The target is an outer membrane protein from Bacteroidota, possibly a single domain of it: MKTTTIKASIISLFISTALVGFTSCENKTETHAEEKHSESKTEEVAKDQNDAKFNDNDDEKNAKFLVKAAEINLEEIALGKLAQEKSTNADVKELGKMMEKAHTKAFEDLKGLASKKGISIPTENTEDIKNAWTKLNDKTDQKDFNKAYTDKMVSGHKDAVDLFEKQSTESSDADIRAWATSMLPELRTHLDHAVTVQNKVDKK

The starting design is a 71-residue minibinder: NREGMTLPERIADFQRRKATQSPEVQEELDRLLERLQAKGSSPEEIIADLEVNLDYFEIQAQRAREMGQAQ

Here is the predicted structure of the unmutated complex.
């Protein structure tokens, strides 16, 4: 885990009690066994680690779901930051801020779940995320940028709701099912907001 | 404490706890019930899943209250 998101790590841990102790405890003397357990992890490394651990069909499906969930959160964070930086439309910037904040928190929760289940997840932006970021960043016209971002947010959240609904009943792991359900209210709220902003951007 | 409760008692306990959640959470638990019924899950599987899900929502609500107070 190299460069942490500056605001994400602070915000997700601004609960004053545990956060203070945690920052002090990071100063561990013997970190060899945990050497870089918090290291950045590519999608390829996470997949290889899971393949080495899991031969059971259900375990493989659970790992694939959490890897996909990690990718969704990383993408929403990266694109949300970009929307805040590039858009001059107040509604689009606010949508981007919502995406960054909420998905940073969701990603931290997901890391805890994945650790509990021994499932490796990526912590670095994947090639697909970098490509999506570049595609948006290359749009210099504000209308084109705002439309592309809001379209991506709507389609991405529709797909996420479908995926999490499916996993809420089909994952073999009760904690993963419950976690998937627990994310749905916020994902639906995000979808509703994205549709609202999309409609504003699309209209005259 | 759910250990040793009858199915009707577990259902009643679940309903009391659910009622303390936001409307959005209550609706999501209703959607989950519908998905579990459509899947053909047994009543025992359904209440067990609903209980675990409600536990998660209660934890999230507590975390949200704590984060709001830390601001």
């Amino acid at each position: 885990m190299k460069t942490t998101t500056i605001k994400a790590s602070i915000i997700s841990l601004f609960i004053s009690t545990a956060l203070v102790g945690f920052t002090s405890c990071e100063n561990k003397t013997e970190t060899h066994a945990e050497e870089k357990h918090s290291e950045s992890k590519t999608e390829e490394v996470a997949k290889d680690q899971n393949d080495a651990k899991f031969n059971d069909n259900d375990d493989e499906k659970n790992a694939k779901f959490l890897v996909k969930a990690a990718e969704i959160n990383l993408e929403e964070i990266a694109l949300g930051k970009l929307a805040q930086e590039k858009s001059t439309n107040a509604d689009v910037k606010e949508l981007g801020k919502m995406m960054e904040k909420a998905h940073t928190k969701a990603f931290e929760d997901l890391k805890g779940l994945a650790s509990k289940k021994g499932i490796s997840i990526p912590t670095e932006n994947t090639e697909d995320i970098k490509n999506a970021w570049t595609k948006l960043n290359d749009k210099t016209d504000q209308k084109d940028f705002n439309k592309a971002y809001t379209d991506k947010m709507v389609s991405g959240h529709k797909d996420a709701v479908d995926l999490f609904e499916k996993q809420s009943t089909e994952s073999s792991d009760a904690d993963i099912r419950a976690w998937a359900t627990s994310m749905l209210p916020e994902l639906r709220t995000h979808l509703d907001h994205a549709v609202t902003v999309q409609n504003k951007v699309d209209k005259k | 404490n759910r250990e040793g409760m009858t199915l009707p008692e577990r259902i009643a306990d679940f309903q009391r706890r659910k009622a303390t959640q936001s409307p959005e959470v209550q609706e999501e638990l209703d959607r989950l019930l519908e998905r579990l019924q459509a899947k053909g899950s047994s009543p025992e599987e359904i209440i067990a899943d609903l209980e675990v899900n409600l536990d998660y929502f209660e934890i999230q609500a507590q975390r949200a209250r704590e984060m709001g107070q830390a601001q």

The site is helical and centres on target residues Glu165 to Arg188. The binder's second helix lies along the target's Glu165, Ser168, Thr169, Leu184, Pro185 and Arg188, while its third helix covers Arg177, Ala178, Trp179, Thr181 and Ser182. All structures and binding effects described here come from computation, and none has been measured in a laboratory.

## Round 1: E24P and Y56L

With E24P and Y56L together, predicted binding is much stronger. In the third helix, Tyr56 rests against the target's Ala178 and Trp179, whereas leucine sits against Ala178 and Ser182. Position 24, in the second helix, only grazes target Pro185 with either residue. The smaller leucine may fit this surface better, but neither mutation is tested alone. Both are carried forward.

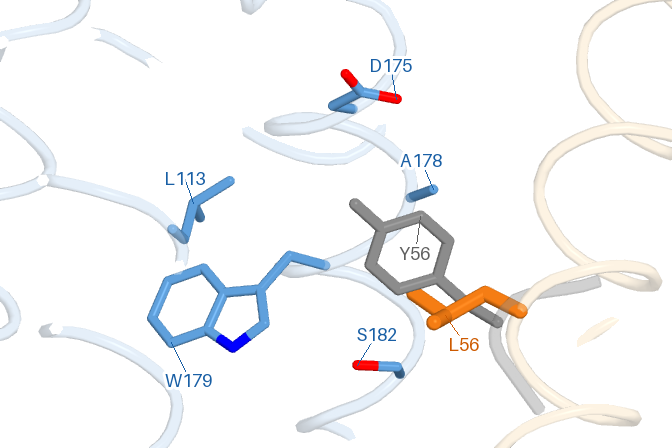
Y56L beside target Ala178, Trp179 and Ser182, with the old side chain in gray, the new one in orange and target residues in blue. Here and below, any dashes link polar atoms that lie close in one sampled model; some don't hold up in repeat predictions, and the text doesn't count them.

## Round 2: R35Y

R35Y makes the design far less likely to bind, by the model. Arg35, in the second helix, leans on target Glu165 and hydrogen bonds to Ser168, despite the like charge of Arg188 nearby. The tyrosine variant cannot be placed reliably, so there are no new contacts to interpret. A rigid ring may be hard to accommodate here.

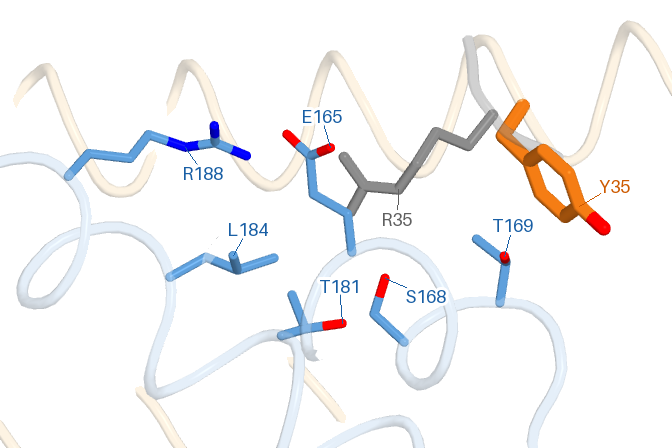
R35Y among target Glu165, Ser168, Thr169 and Arg188.

## Round 3: D49Q

Predicted binding is essentially unchanged by D49Q. Asp49, in the third helix, forms a salt bridge with target Arg177. Glutamine instead lies against that arginine and hydrogen bonds to it and to the backbone of target Ser168. As the binder shifts, its Asn53 trades a hydrogen bond to Thr181 for one to the Ala178 backbone. The exchanges seem to balance, and Asp49 stays.

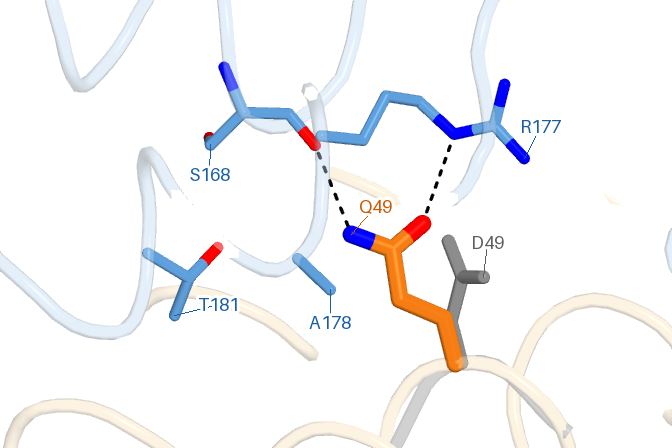
D49Q near target Ser168 and Arg177, with the old binder laid onto the new pose.

## Round 4: N53P

N53P gives stronger predicted binding than the best design so far. Proline keeps this third-helix position against target Ala178 and Thr181, although the hydrogen bond to Thr181 goes. New contacts appear elsewhere: the binder's Leu32 meets Thr181, its Arg35 meets Thr169 and its Val52 meets Ala178. Closer seating of both helices plausibly outweighs the lost bond, and Pro53 is kept.

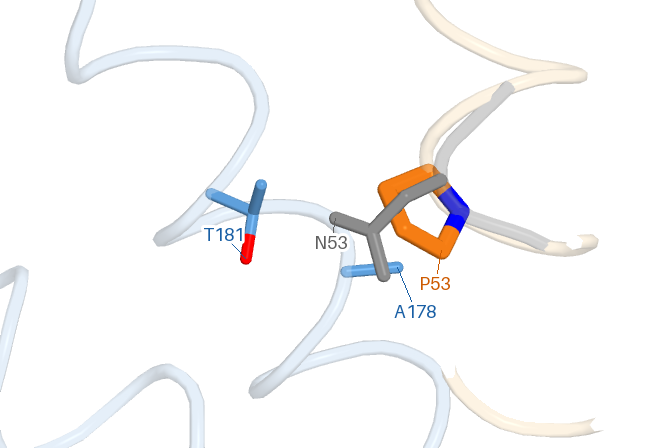
N53P against target Ala178 and Thr181, with the old binder superimposed on the new pose.

## Round 5: D49L and P53A

Combining D49L and P53A leaves predicted binding much weaker. Leu49 cannot make the salt bridge and hardly reaches target Arg177, while Ala53 retains contact with target Thr181 but loses Ala178. Either loss could be responsible. The tolerated glutamine at position 49 could still hydrogen bond to the arginine, which leucine cannot do.

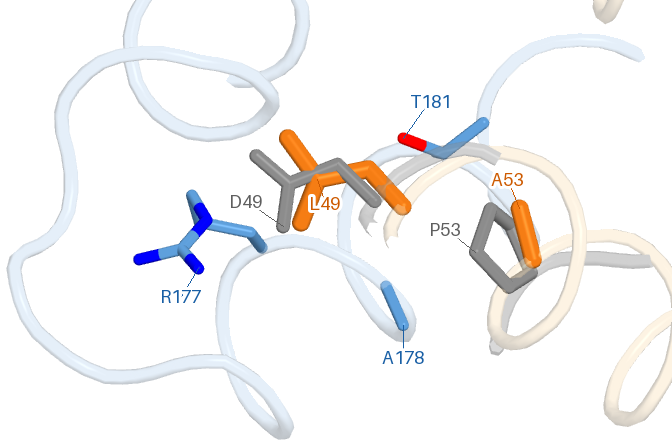
D49L and P53A with target Arg177, Ala178 and Thr181.

## Round 6: P24I

The P24I variant is about as likely to bind, by the model, as the best design so far. Isoleucine makes fuller contact with target Pro185, which the binder's proline only brushes, and the pose shifts. Extra nonpolar contact at this edge of the interface apparently adds little, so Pro24 remains.

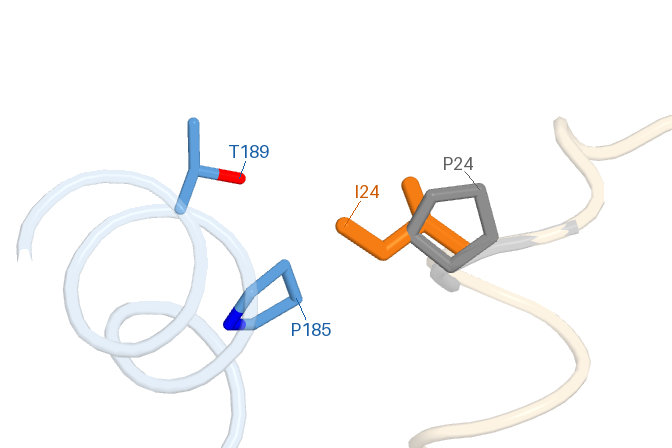
P24I next to target Pro185 and Thr189.

## Round 7: R31W and R63V

Predicted binding is weaker with R31W and R63V. Arg31, in the second helix, lies against target Arg188 despite their shared charge, whereas tryptophan contacts Glu165. Position 63 has no consistent target contact on either side of this comparison. That makes position 31 the likelier cause, though valine, a poor helix former, could also unsettle the third helix.

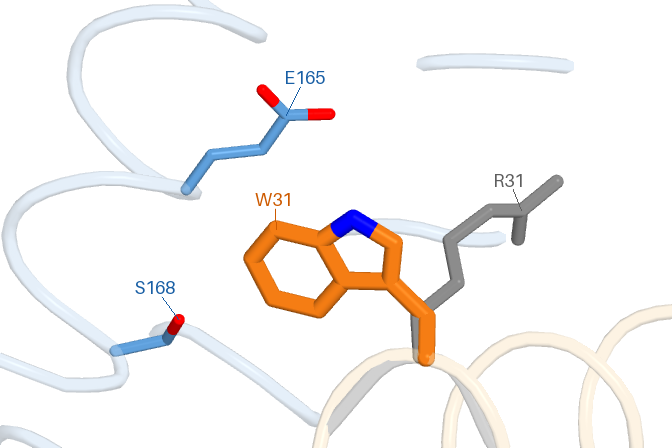
R31W near target Glu165 and Ser168, with the old binder laid onto the new pose.

## Round 8: R31P

By the model, R31P is far less likely to bind. The contact with target Arg188 disappears, and proline finds no lasting partner. Proline also lacks the backbone hydrogen that a regular helix uses, so it may distort the stretch carrying the binder's Glu28, Leu32 and Arg35. Any relief from separating like charges seems too small to compensate.

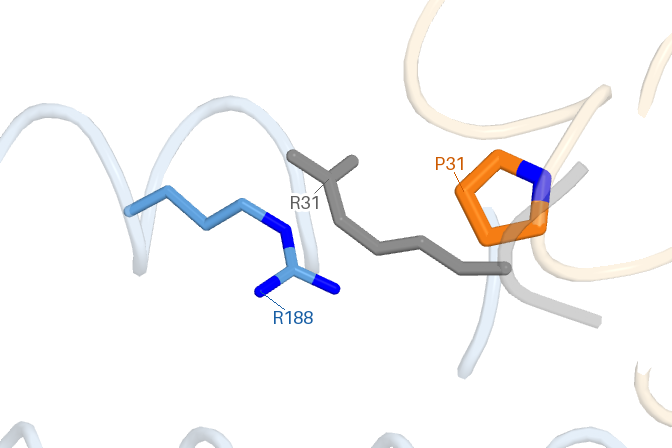
R31P opposite target Arg188.

## Round 9: M67E

M67E makes no appreciable difference to predicted binding. Met67, near the end of the third helix, does not regularly touch the target, while glutamate forms a salt bridge with target Lys105. Peripheral charge pairs often gain little because water already solvates both partners well, which may be the case here. Met67 stays.

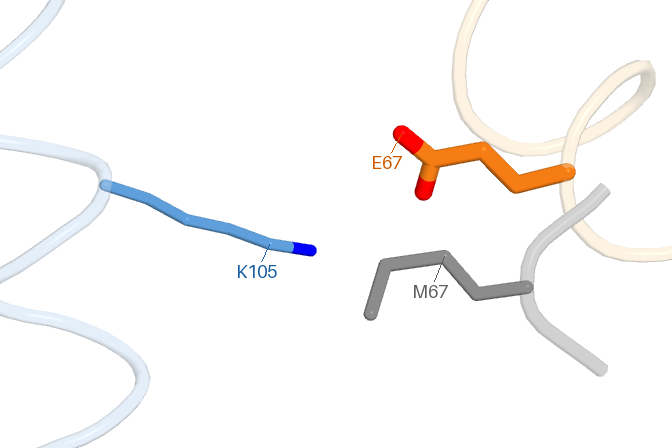
M67E with target Lys105.

## Round 10: L32I

L32I makes predicted binding much weaker. Leu32, in the second helix, rests on target Thr181, and isoleucine touches both Thr181 and Thr169 in a shifted pose. The contacts alone do not explain the drop. One possibility is that isoleucine's branch next to the backbone changes how the helix can settle onto the target.

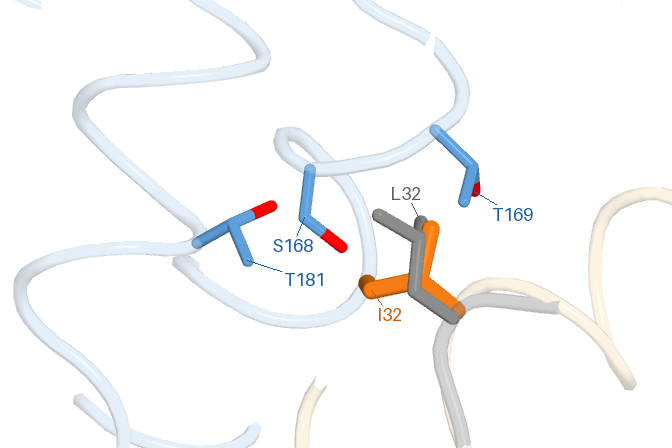
L32I by target Thr169 and Thr181, with the old binder overlaid on the new pose.

## Round 11: V52A

With V52A, the design is more likely to bind, by the model. Val52, in the third helix, sits against target Ala178, which alanine only skims, so added contact at this position is not the explanation. Alanine favors helices more than valine does, and removing the branch beside the backbone may let the binder settle more comfortably. Ala52 joins Pro24, Pro53 and Leu56 in the best design so far.

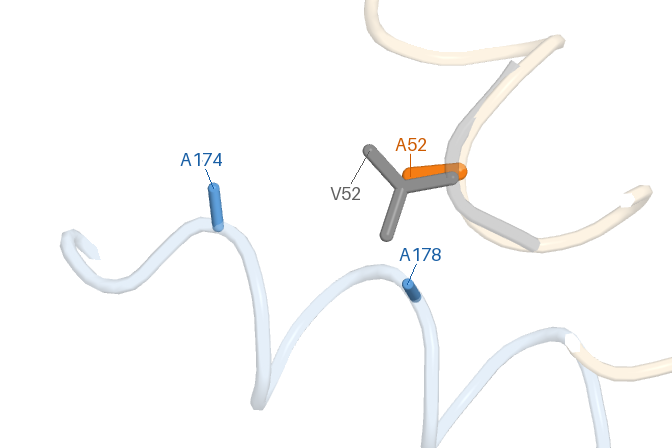
V52A beside target Ala174 and Ala178.

## Round 12: E28Y

Predicted binding becomes far weaker with E28Y. Glu28, in the second helix, lies across target Leu184 and Pro185 and forms a salt bridge with Arg188. Tyrosine touches the same residues and hydrogen bonds to Arg188 and the Leu184 backbone, but carries no charge. The binder's Arg31 also loses its packing against Arg188. Neutral hydrogen bonds appear to be a poor substitute for a negative charge among these arginines.

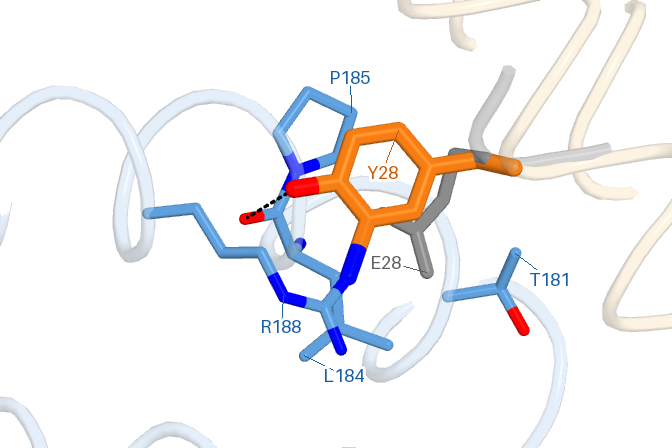
E28Y with target Leu184, Pro185 and Arg188.

## Round 13: R35A

R35A leaves predicted binding about level. Alanine gives up the hydrogen bond to target Ser168 and most of the contact with Thr169, but also removes a positive charge near Arg188, and the binder adopts a different pose. Since the arginine is dispensable, the tyrosine result in round 2 more likely reflects the added ring than the lost contacts. Arg35 is retained.

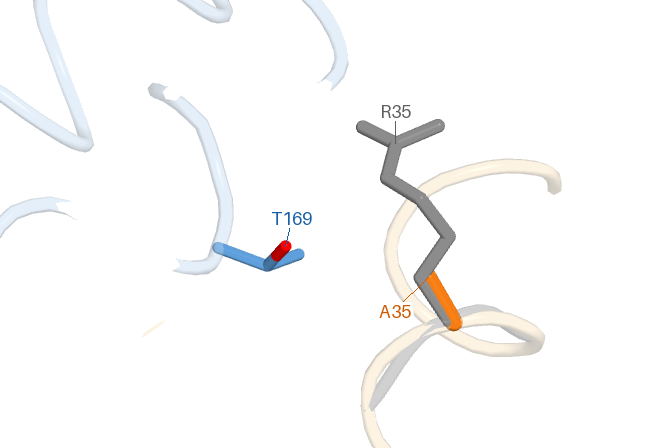
R35A near target Thr169, with the old binder superimposed on the new pose.

## Round 14: I59R

After I59R, the design is no more or less likely to bind, by the model. Ile59, in the third helix, touches Ala8 near the start of the target chain, whereas arginine makes no persistent contact. This small hydrophobic contact seems to contribute little, and the mutation is not carried forward.

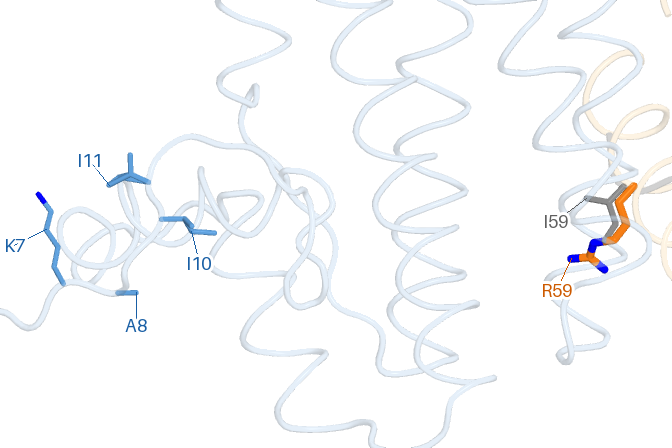
I59R alongside target Lys7, Ala8, Ile10 and Ile11.

## Round 15: E58I

Predicted binding holds steady with E58I. Neither glutamate nor isoleucine at this third-helix position engages the target consistently. The modelled pose differs, but the lack of a direct partner probably explains why swapping a charged side chain for a nonpolar one matters so little. Glu58 stays.

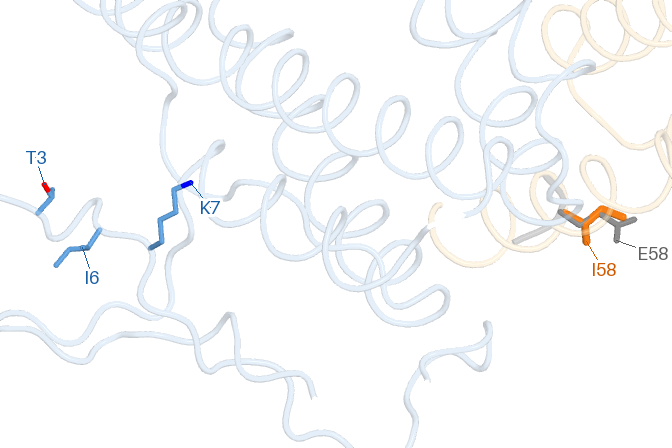
E58I with target Thr3, Ile6 and Lys7.

## Round 16: E28L and L32K

The pair E28L and L32K is far less likely to bind, by the model. Leu28 covers target Thr181, Leu184 and Pro185 but loses the salt bridge to Arg188. In the altered pose, Lys32 touches target Thr169 and hydrogen bonds to Thr181 and the Ser168 backbone. The lost charge pair echoes round 12, although putting a charge in the place of Leu32 could be costly too.

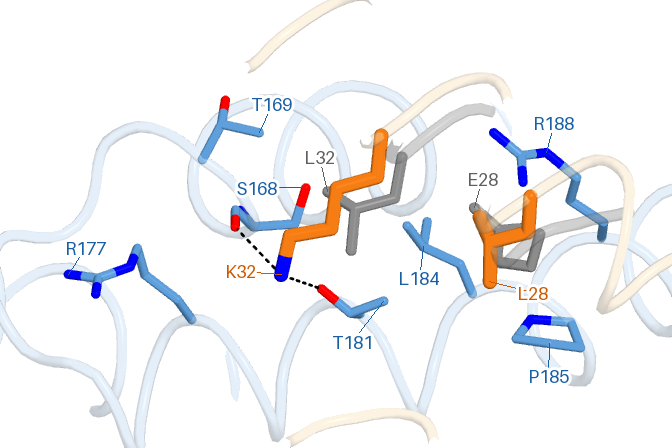
E28L and L32K among target Ser168, Thr169, Thr181, Leu184, Pro185 and Arg188.

## Round 17: D55E and R65M

Together, D55E and R65M have little effect on predicted binding. Asp55 contacts target Ile6, while the longer glutamate just brushes Ile11. Position 65, also in the third helix, has no regular partner as either arginine or methionine. The Ile6 contact therefore looks nonessential, and neither mutation is kept.

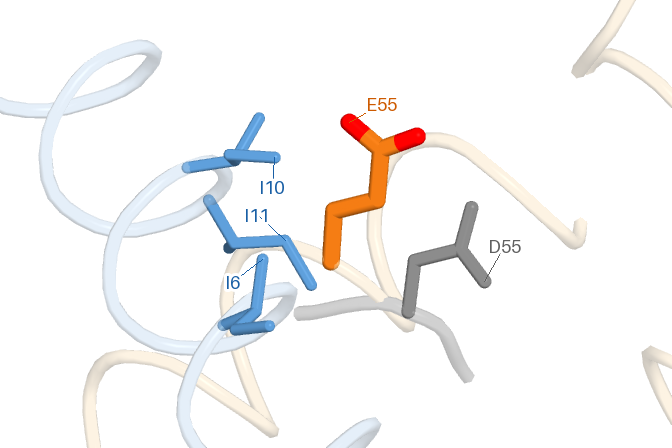
D55E near target Ile6, Ile10 and Ile11.

## Round 18: A52L and Q62E

Predicted binding is about the same with A52L and Q62E. Ala52 lightly touches target Ala178, whereas leucine reaches Ala174. Position 62 makes no sustained contact either way. Unless the mutations offset each other, there is room for a larger residue at position 52, which suggests that valine's drawback is its shape or low helix preference. Ala52 and Gln62 remain.

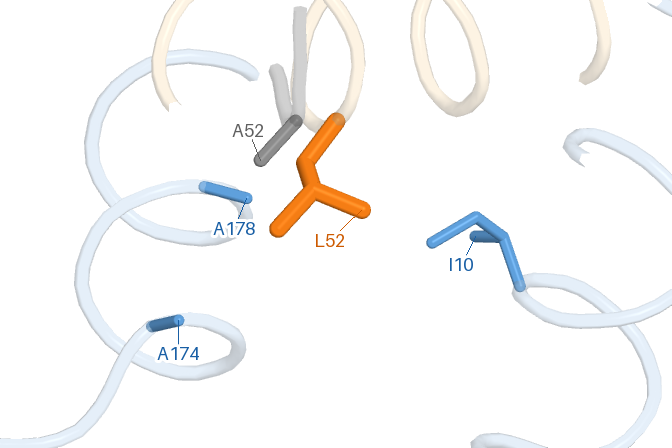
A52L with target Ile10, Ala174 and Ala178.

## The overall best design

The best design is the one from round 11, carrying E24P, V52A, N53P and Y56L. Its predicted binding is much stronger than that of the start, and its interface is modelled with confidence.

Its sequence is: NREGMTLPERIADFQRRKATQSPPVQEELDRLLERLQAKGSSPEEIIADLEAPLDLFEIQAQRAREMGQAQ

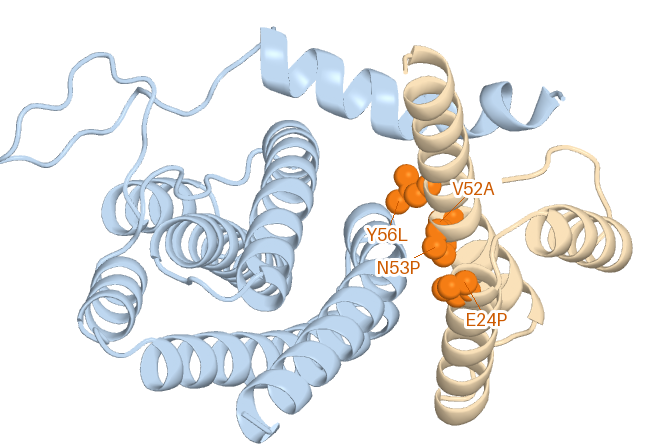
The whole final complex, with the target in pale blue, the binder in pale orange and side chains that differ from the start as orange spheres.

## What this target wants

On the binder's second helix, the predictions favor a negative charge at position 28 to pair with target Arg188, arginine at 31 alongside it, and leucine at 32 against Thr181. Position 35 accepts arginine or alanine.

On the third helix, they favor compact nonpolar residues around target Ala178: proline at 53, alanine or probably leucine at 52, and leucine at 56, though that last preference is only seen together with Pro24. In the final model, Leu56 nestles among target Ile10, Ala178, Trp179 and Ser182, while the binder's Phe57, never varied, covers Thr181, Ser182 and Pro185. Position 49 suits a polar partner for target Arg177, either aspartate or glutamine. Changes at the margins, including binder positions 55, 58, 59 and 67, make little predicted difference.

The predictions argue against tyrosine at 28 or 35, proline at 31, isoleucine at 32 and valine at 52. They also disfavor the combinations D49L with P53A, R31W with R63V, and E28L with L32K. Overall, they favor preserving the charge pair with target Arg188 and a close fit around Ala178 and Thr181 over simply adding contacts.